Interviewer: A helical histidine sits at the heart of this site on the nicotinamide-nucleotide amidohydrolase PncC from Planctomycetota. The target sequence is: MNTPLYSTLPVHTLLKIRNKLRSSGHQLALAESCTSGLAAAELGRIPGISEFFCGSQVVYQTESKTAWLGIEPSGLADPDRGPVSPWASEQLALAMLTHTPRATVAAAVTGHLGPGAPPDLDGAVYLAIRLRSGVSGDLGVRLTAPPPNGSEDWENRTTRQQEAAARFLDWIAQQLP

The starting minibinder, 63 residues long, is: ANENEQSEWEITFIKDGKPNYLELVKNIKDGKGYTVALYDEDGDEYARYPVSDSVADALLALR

The two are predicted to dock like this:
Amino acid sequence: MNTPLYSTLPVHTLLKIRNKLRSSGHQLALAESCTSGLAAAELGRIPGISEFFCGSQVVYQTESKTAWLGIEPSGLADPDRGPVSPWASEQLALAMLTHTPRATVAAAVTGHLGPGAPPDLDGAVYLAIRLRSGVSGDLGVRLTAPPPNGSEDWENRTTRQQEAAARFLDWIAQQLP
Amino acid sequence: ANENEQSEWEITFIKDGKPNYLELVKNIKDGKGYTVALYDEDGDEYARYPVSDSVADALLALR
Repeated sequence: MNTPLYSTLPVHTLLKIRNKLRSSGHQLALAESCTSGLAAAELGRIPGISEFFCGSQVVYQTESKTAWLGIEPSGLADPDRGPVSPWASEQLALAMLTHTPRATVAAAVTGHLGPGAPPDLDGAVYLAIRLRSGVSGDLGVRLTAPPPNGSEDWENRTTRQQEAAARFLDWIAQQLP
Repeated sequence: ANENEQSEWEITFIKDGKPNYLELVKNIKDGKGYTVALYDEDGDEYARYPVSDSVADALLALR
């Protein structure tokens, strides 16, 4: 298996998620925006994860959040909420539970990787987790990797995407019972 | 890594015939510095050591 030498997604985190899902019997579903499916891809590296992982919906554009998961357009248009917000991540997690009857846990991530995010929102990432039992968690973080230096800086953008996915998965590992 | 830390890298080593993991983490909330965390074959943390910046630099050079 070709694992990157400097992976930002530690194996111990993936093992912890698998073991918690196995021992609890939970079924995990994801909704991803800024991570573009990277969190699901990392979970997919785990042997046997198909037993516990329902899948992920990559709802990258604002319209896709409504079209695929039914998120209210008025909230997505609201300047105090919007498609990258604690509200959006919460709504995406709840929608994944609604649309995935098998899932017992859903988690979602939205964030601003840059370039061109408003200065006060650059690098903001919002995480949500919702259990069908009603247990919930929410976390806002700020990415430490620098923003892309213009539209051709693939490296900083990729580093930020990797950081967001890693922090999302680390947090899921902590939140799972 | 926890919510107040960011993973820099991880290496695998063998202890008593089983894979273990050594993770270098950077403190990202109000704190400074680095920590080395050790995890068993199940991904459970069993040791944690604050390290100096010079030790952290040496570990980062292993990448």

How do the two meet?

Designer: Every structure and outcome here is computed, not measured. That histidine, target H12, touches binder E10, Y21, E23 and Y39. Elsewhere, binder Q6 and I28 meet target T144, and a binder loop reaches target K16 and N19. Each design is compared with the parent sequence, meaning the best so far.

Interviewer: If Q becomes I at position 6, does binding suffer?

Designer: No, predicted binding improves. On the binder's first strand, glutamine hydrogen-bonds to target T144 and rests against E163. Isoleucine gives up that bond but lies against T144, E163 and R167, whose side-chain carbons plausibly suit a branched, nonpolar neighbour. I6 enters the parent sequence.

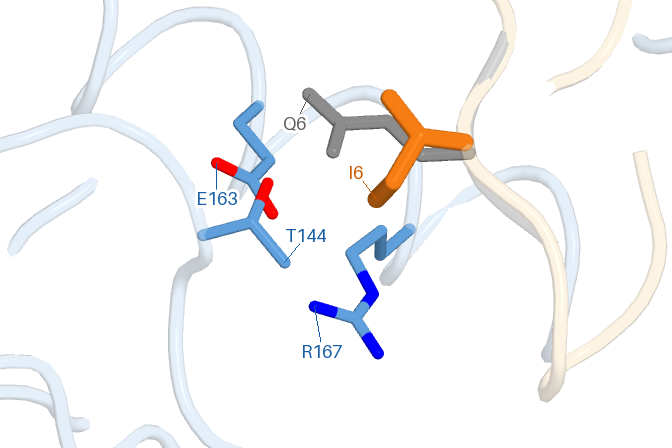
Q to I at position 6, with the old side chain gray, the new one orange, and target T144, E163 and R167 blue. Only one of the repeated predictions is pictured each time, with dashes for its possible hydrogen bonds; the text goes by what most predictions agree on, which may be fewer bonds.

Interviewer: Is E to K at position 10 harmful or helpful?

Designer: Very harmful, the prediction says. This first-strand glutamate touches target P10 and V11 and hydrogen-bonds to the backbone of V11 and H12. Backbone NH groups at the start of a helix welcome a carboxylate, and lysine cannot accept their hydrogen bonds. That is an inference, since the variant has no reliable placement. E10 stays.

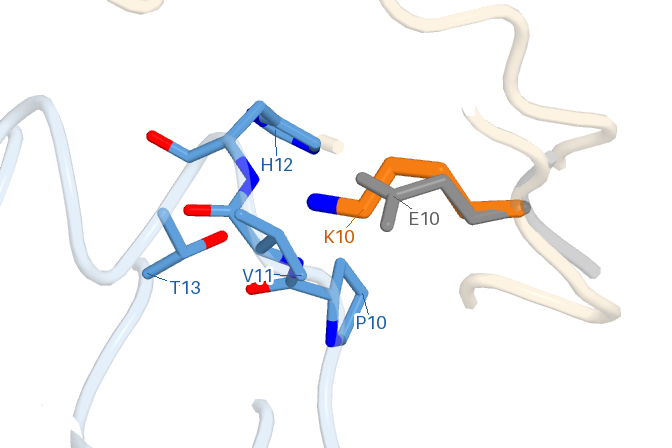
E to K at position 10, overlaid on the parent's pose, with target P10, V11, H12 and T13.

Interviewer: Can a design with G to S at position 43 out-bind the parent sequence?

Designer: No, it is predicted to fall short. This loop glycine only grazes target H12, L15 and K16. Serine hydrogen-bonds to the backbone and side chain of H12 and presses against H12 and K16. The added contacts don't explain the loss; perhaps the loop needs glycine's backbone freedom. G43 is kept.

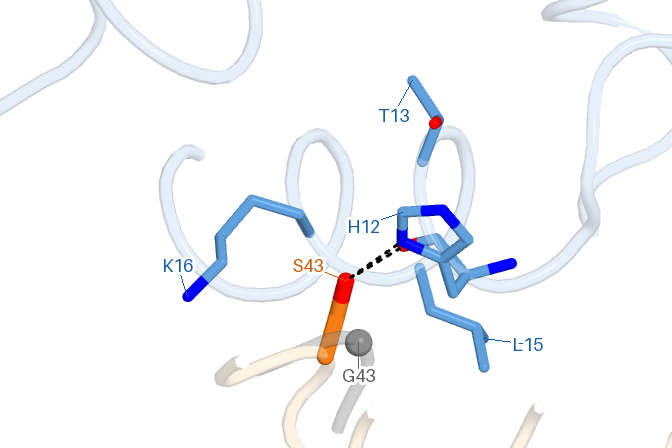
G to S at position 43, beside target H12, T13, L15 and K16.

Interviewer: Would I to L at position 6, with Y to R at position 39, compromise the binder's hold?

Designer: Yes, the modelled hold weakens greatly. I6 sits against target T144, E163 and R167, while Y39, on the third strand, leans on target H12. The variant's contacts are too uncertain to read. Leucine moves a branch point and arginine replaces a ring with a flexible cation, so either could be responsible. Neither is adopted.

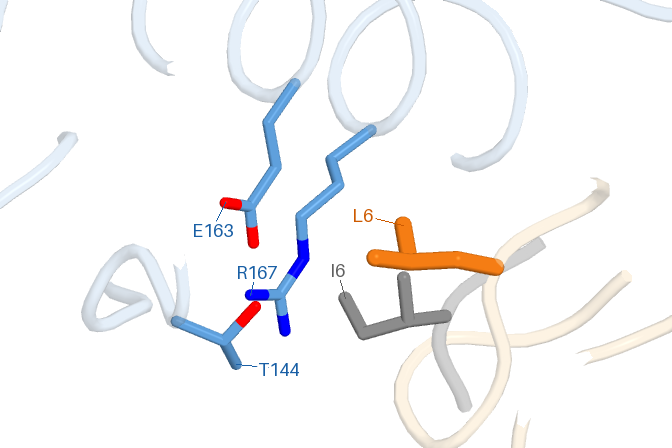
I to L at position 6, with target T144, E163 and R167.

Interviewer: Take I to Q at position 6 with S to H at position 7. Stronger or weaker?

Designer: Weaker, by prediction. The design gives up the isoleucine at target T144, E163 and R167, and puts a ring where binder S7 just brushes target P10. No dependable arrangement emerges. Undoing the earlier gain probably contributes, but histidine's share is unknown. The parent sequence stands.

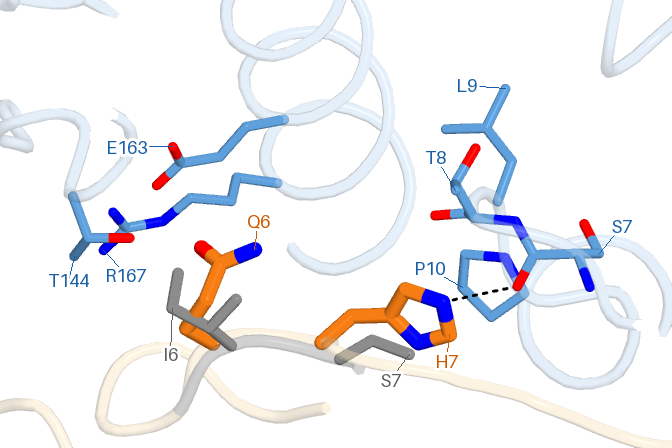
I to Q at position 6 and S to H at position 7, with target residues including P10, T144, E163 and R167.

Interviewer: How do S to P at position 7 and Y to L at position 21 together affect the bound state?

Designer: The computed bound state is strongly destabilised, and its geometry is unclear. Y21, on the second strand, covers target V11, H12 and L15, which leucine may do less well. Proline could also distort the first strand near target P10. This design can't separate those effects, and both substitutions are dropped.

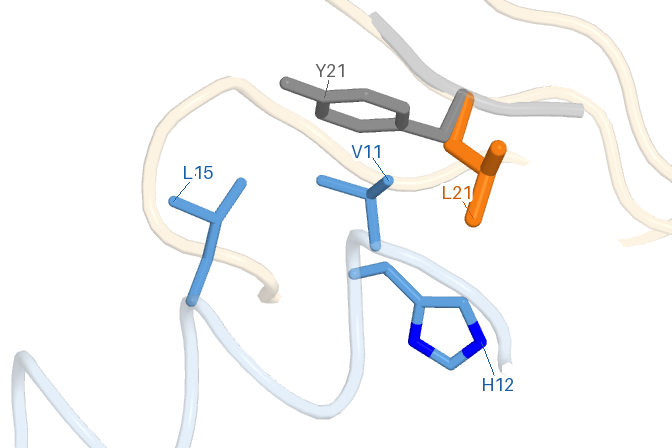
Y to L at position 21, overlaid on the parent's pose, with target V11, H12 and L15.

Interviewer: If Y becomes F at position 21, does binding suffer?

Designer: No, binding is actually expected to improve. Both rings lie against target V11, H12 and L15, so the contacts alone don't explain it. Phenylalanine lacks only the hydroxyl, which may be costly to shield from water on this largely nonpolar patch. F21 joins I6 in the parent sequence.

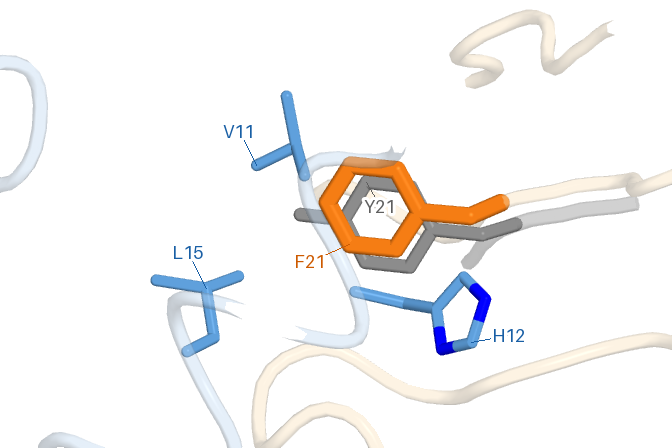
Y to F at position 21, beside target V11, H12 and L15.

Interviewer: Is S to M at position 7 harmful or helpful?

Designer: Harmful, by a wide predicted margin. Serine hardly reaches target P10, whereas methionine stretches across target T8, L9 and P10. Those contacts offer no clear cause, though extra bulk might disturb how the strand settles. Binder S7 remains.

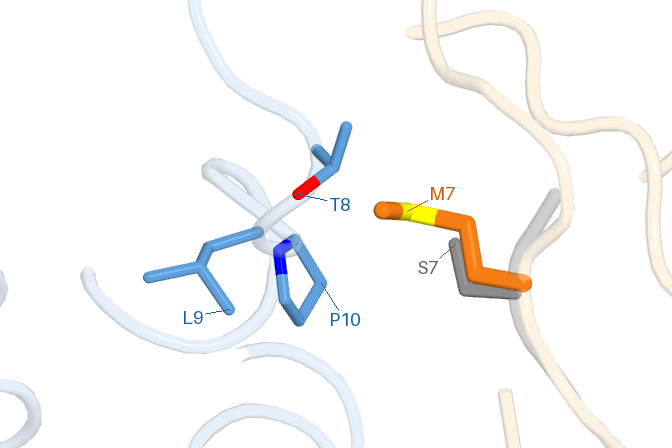
S to M at position 7, with target T8, L9 and P10.

Interviewer: Can E to I at position 3, plus W to H at position 9, out-bind the parent sequence?

Designer: Yes, in the prediction it can. E3, in the binder's opening loop, only skims target L139, R167, W171 and Q174, while isoleucine settles against L139, a natural hydrophobic pairing. Position 9, on the first strand, makes no lasting target contact with either side chain. The new packing is a plausible cause, but neither substitution appears alone, so neither earns the credit. Both are carried forward.

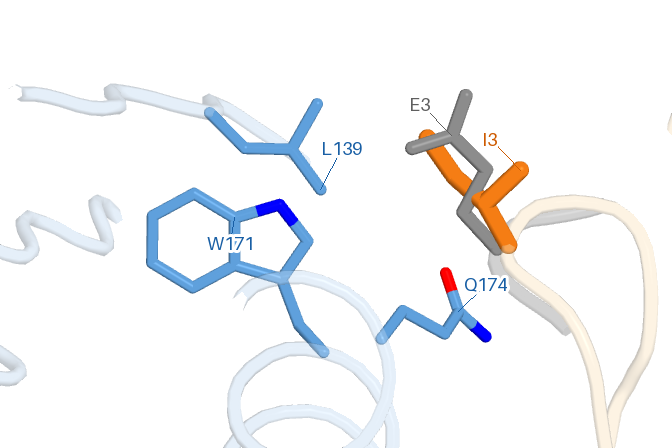
E to I at position 3, with target L139, W171 and Q174.

Interviewer: Would E to P at position 10 likely compromise the hold?

Designer: Yes, a severe loss is predicted, with no trustworthy docking. Proline cannot reproduce glutamate's hydrogen bonds to the backbone of target V11 and H12, and it fits strands poorly. As with lysine, the missing carboxylate is a likely cause. E10 is retained.

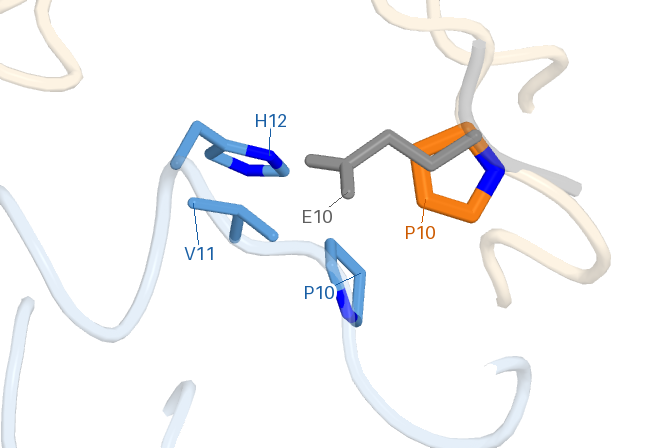
E to P at binder position 10, beside target P10, V11 and H12.

Interviewer: Pick the word for I to F at position 3 with F to S at position 21: stronger or weaker?

Designer: Much weaker, as modelled. Serine removes the ring covering target V11, H12 and L15, while phenylalanine brings more bulk to the position facing target L139. The new contacts can't be assigned, and either substitution could hurt. The parent sequence keeps I3 and F21.

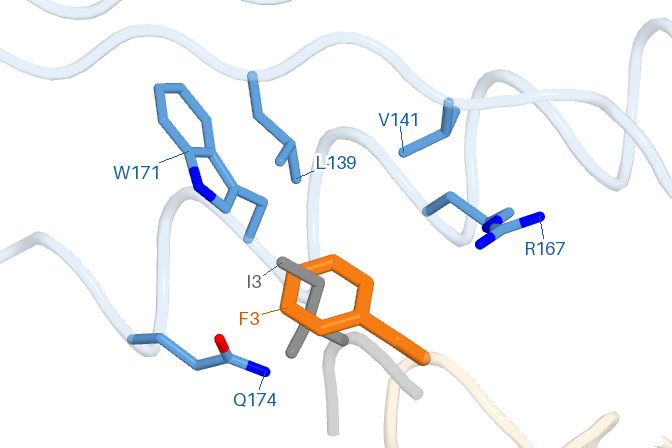
I to F at position 3, with target L139, V141, R167, W171 and Q174.

Interviewer: How would you characterise the impact of G to D at position 43 on the bound state?

Designer: It is heavily destabilised in the prediction. Glycine lies close to target H12, L15 and K16, and although aspartate might seem a partner for that lysine, the variant finds no convincing fit. Together with serine, this suggests the loop tolerates side chains poorly. Another acid between binder D42 and D44 may add repulsion. Glycine stays.

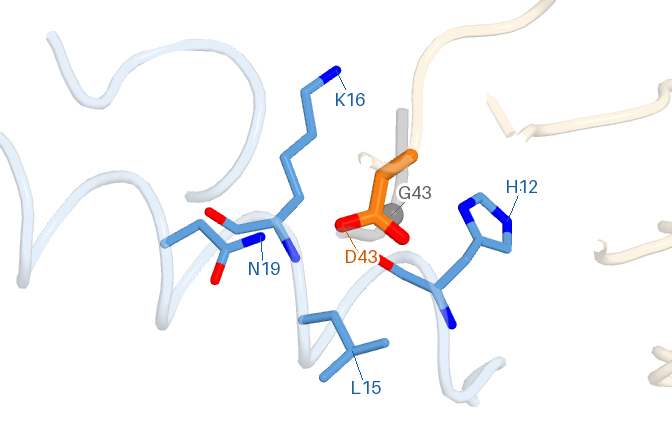
G to D at position 43, with target H12, L15, K16 and N19.

Interviewer: If F becomes L at position 21, does binding suffer?

Designer: Yes, predicted binding suffers badly. Leucine's placement is uncertain, but it is hydrophobic too, so the patch of target V11, H12 and L15 seems to need a broad, flat ring. Leucine alone could therefore account for the earlier loss alongside proline at position 7, though that doesn't clear the proline. F21 remains.

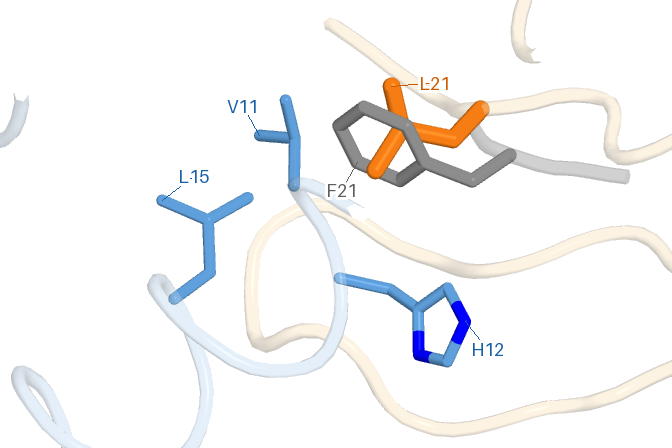
F to L at position 21, beside target V11, H12 and L15.

Interviewer: Is E to D at position 10 harmful or helpful?

Designer: Very harmful, as computed. Aspartate still touches target P10 but loses the packing against V11 and the hydrogen bonds to the V11 and H12 backbone. It has the same charge on a chain one carbon shorter, so reach appears essential. The parent sequence keeps glutamate.

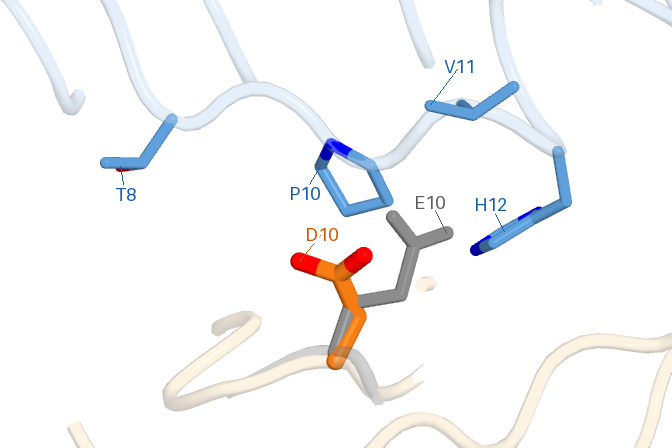
E to D at position 10, with target T8, P10, V11 and H12.

Interviewer: Can a design with I to G at position 28 out-bind the parent sequence?

Designer: No, it is predicted to fall far short. This loop isoleucine rests on target T144, which glycine scarcely reaches. Elsewhere, binder A1 gains a backbone hydrogen bond to target D170 and binder I3 meets target W171, but these evidently don't compensate. Lost packing and a looser loop may both matter. I28 stays.

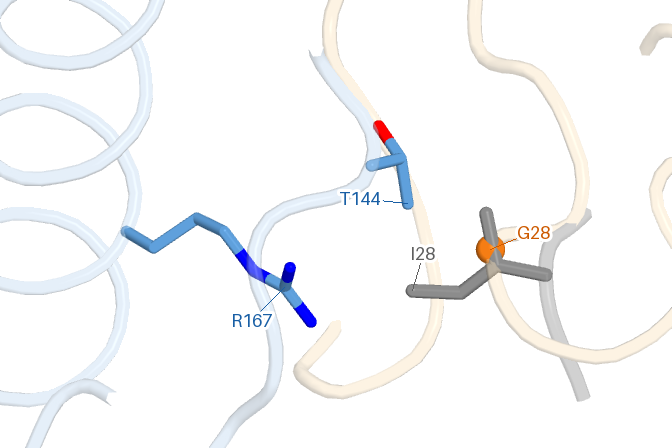
I to G at position 28, with target T144 and R167.

Interviewer: Would R to K at position 63 compromise the binder's hold?

Designer: Yes, the hold is expected to weaken. This is the binder's C-terminal residue, and neither side chain keeps up any contact with the target, so the interface offers no explanation. R63 is retained.

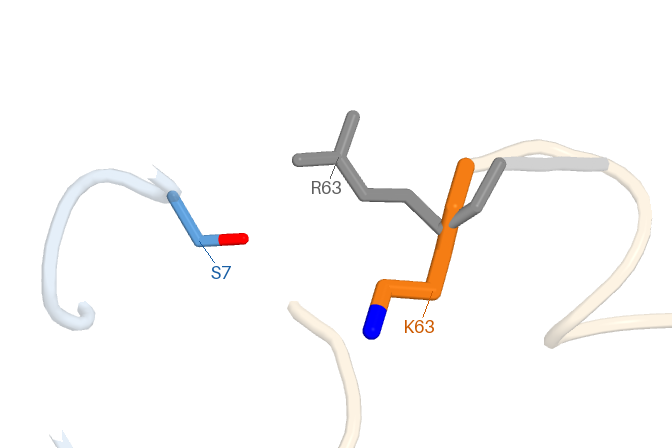
R to K at position 63, with target S7.

Interviewer: With G to E at position 43, is binding stronger or weaker?

Designer: Far weaker in the prediction, with no well-defined complex. Glutamate reaches farther than aspartate, yet it too fails to replace glycine beside target H12, L15 and K16. Limited room or backbone strain would fit serine and both acids, with negative charge perhaps adding to the cost. G43 stays.

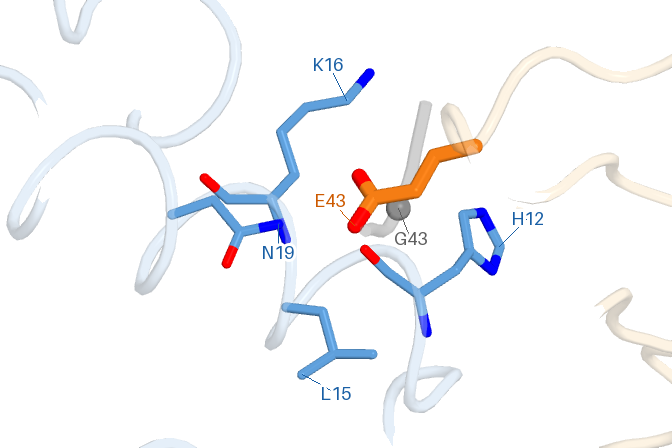
G to E at position 43, with target H12, L15, K16 and N19.

Interviewer: Which design comes out best overall?

Designer: The one combining E to I at position 3, Q to I at position 6, W to H at position 9 and Y to F at position 21. Its predicted binding is far better than the starting design's, and its interface is modelled with confidence. Its sequence is: ANINEISEHEITFIKDGKPNFLELVKNIKDGKGYTVALYDEDGDEYARYPVSDSVADALLALR

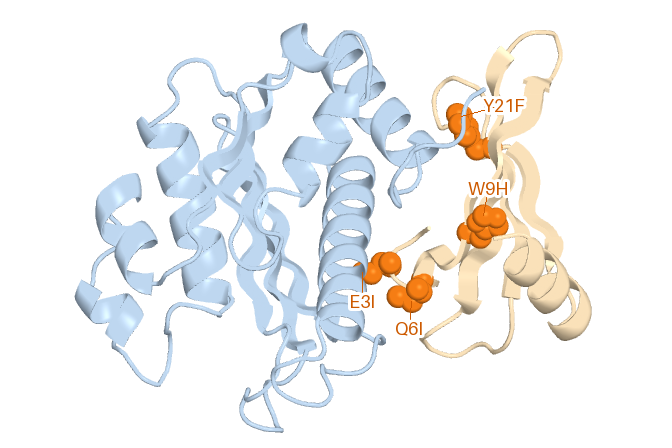
The whole final complex, with the target pale blue, the binder pale orange and side chains that differ from the start as orange spheres.

Interviewer: What does this target want from a binder?

Designer: The predictions favor glutamate at position 10, long enough to reach the backbone of target V11 and H12, and an aromatic ring at 21, preferably phenylalanine, over V11, H12 and L15. They favor isoleucine at 6 and 28 around target T144. Isoleucine at 3 against target L139 is supported only in company with histidine at 9.

The modelled interface also uses binder E23 and Y39 at target H12, binder D42 hydrogen-bonded to target N19, and a salt bridge from binder D44 to target K16. None of these is varied alone, and E23 sits near the like charge of target D170.

The predictions argue against shortening or removing the acid at 10, losing the ring at 21, stripping the side chain from 28, or placing methionine at 7. At 43 they favor glycine, even over a serine that adds hydrogen bonds.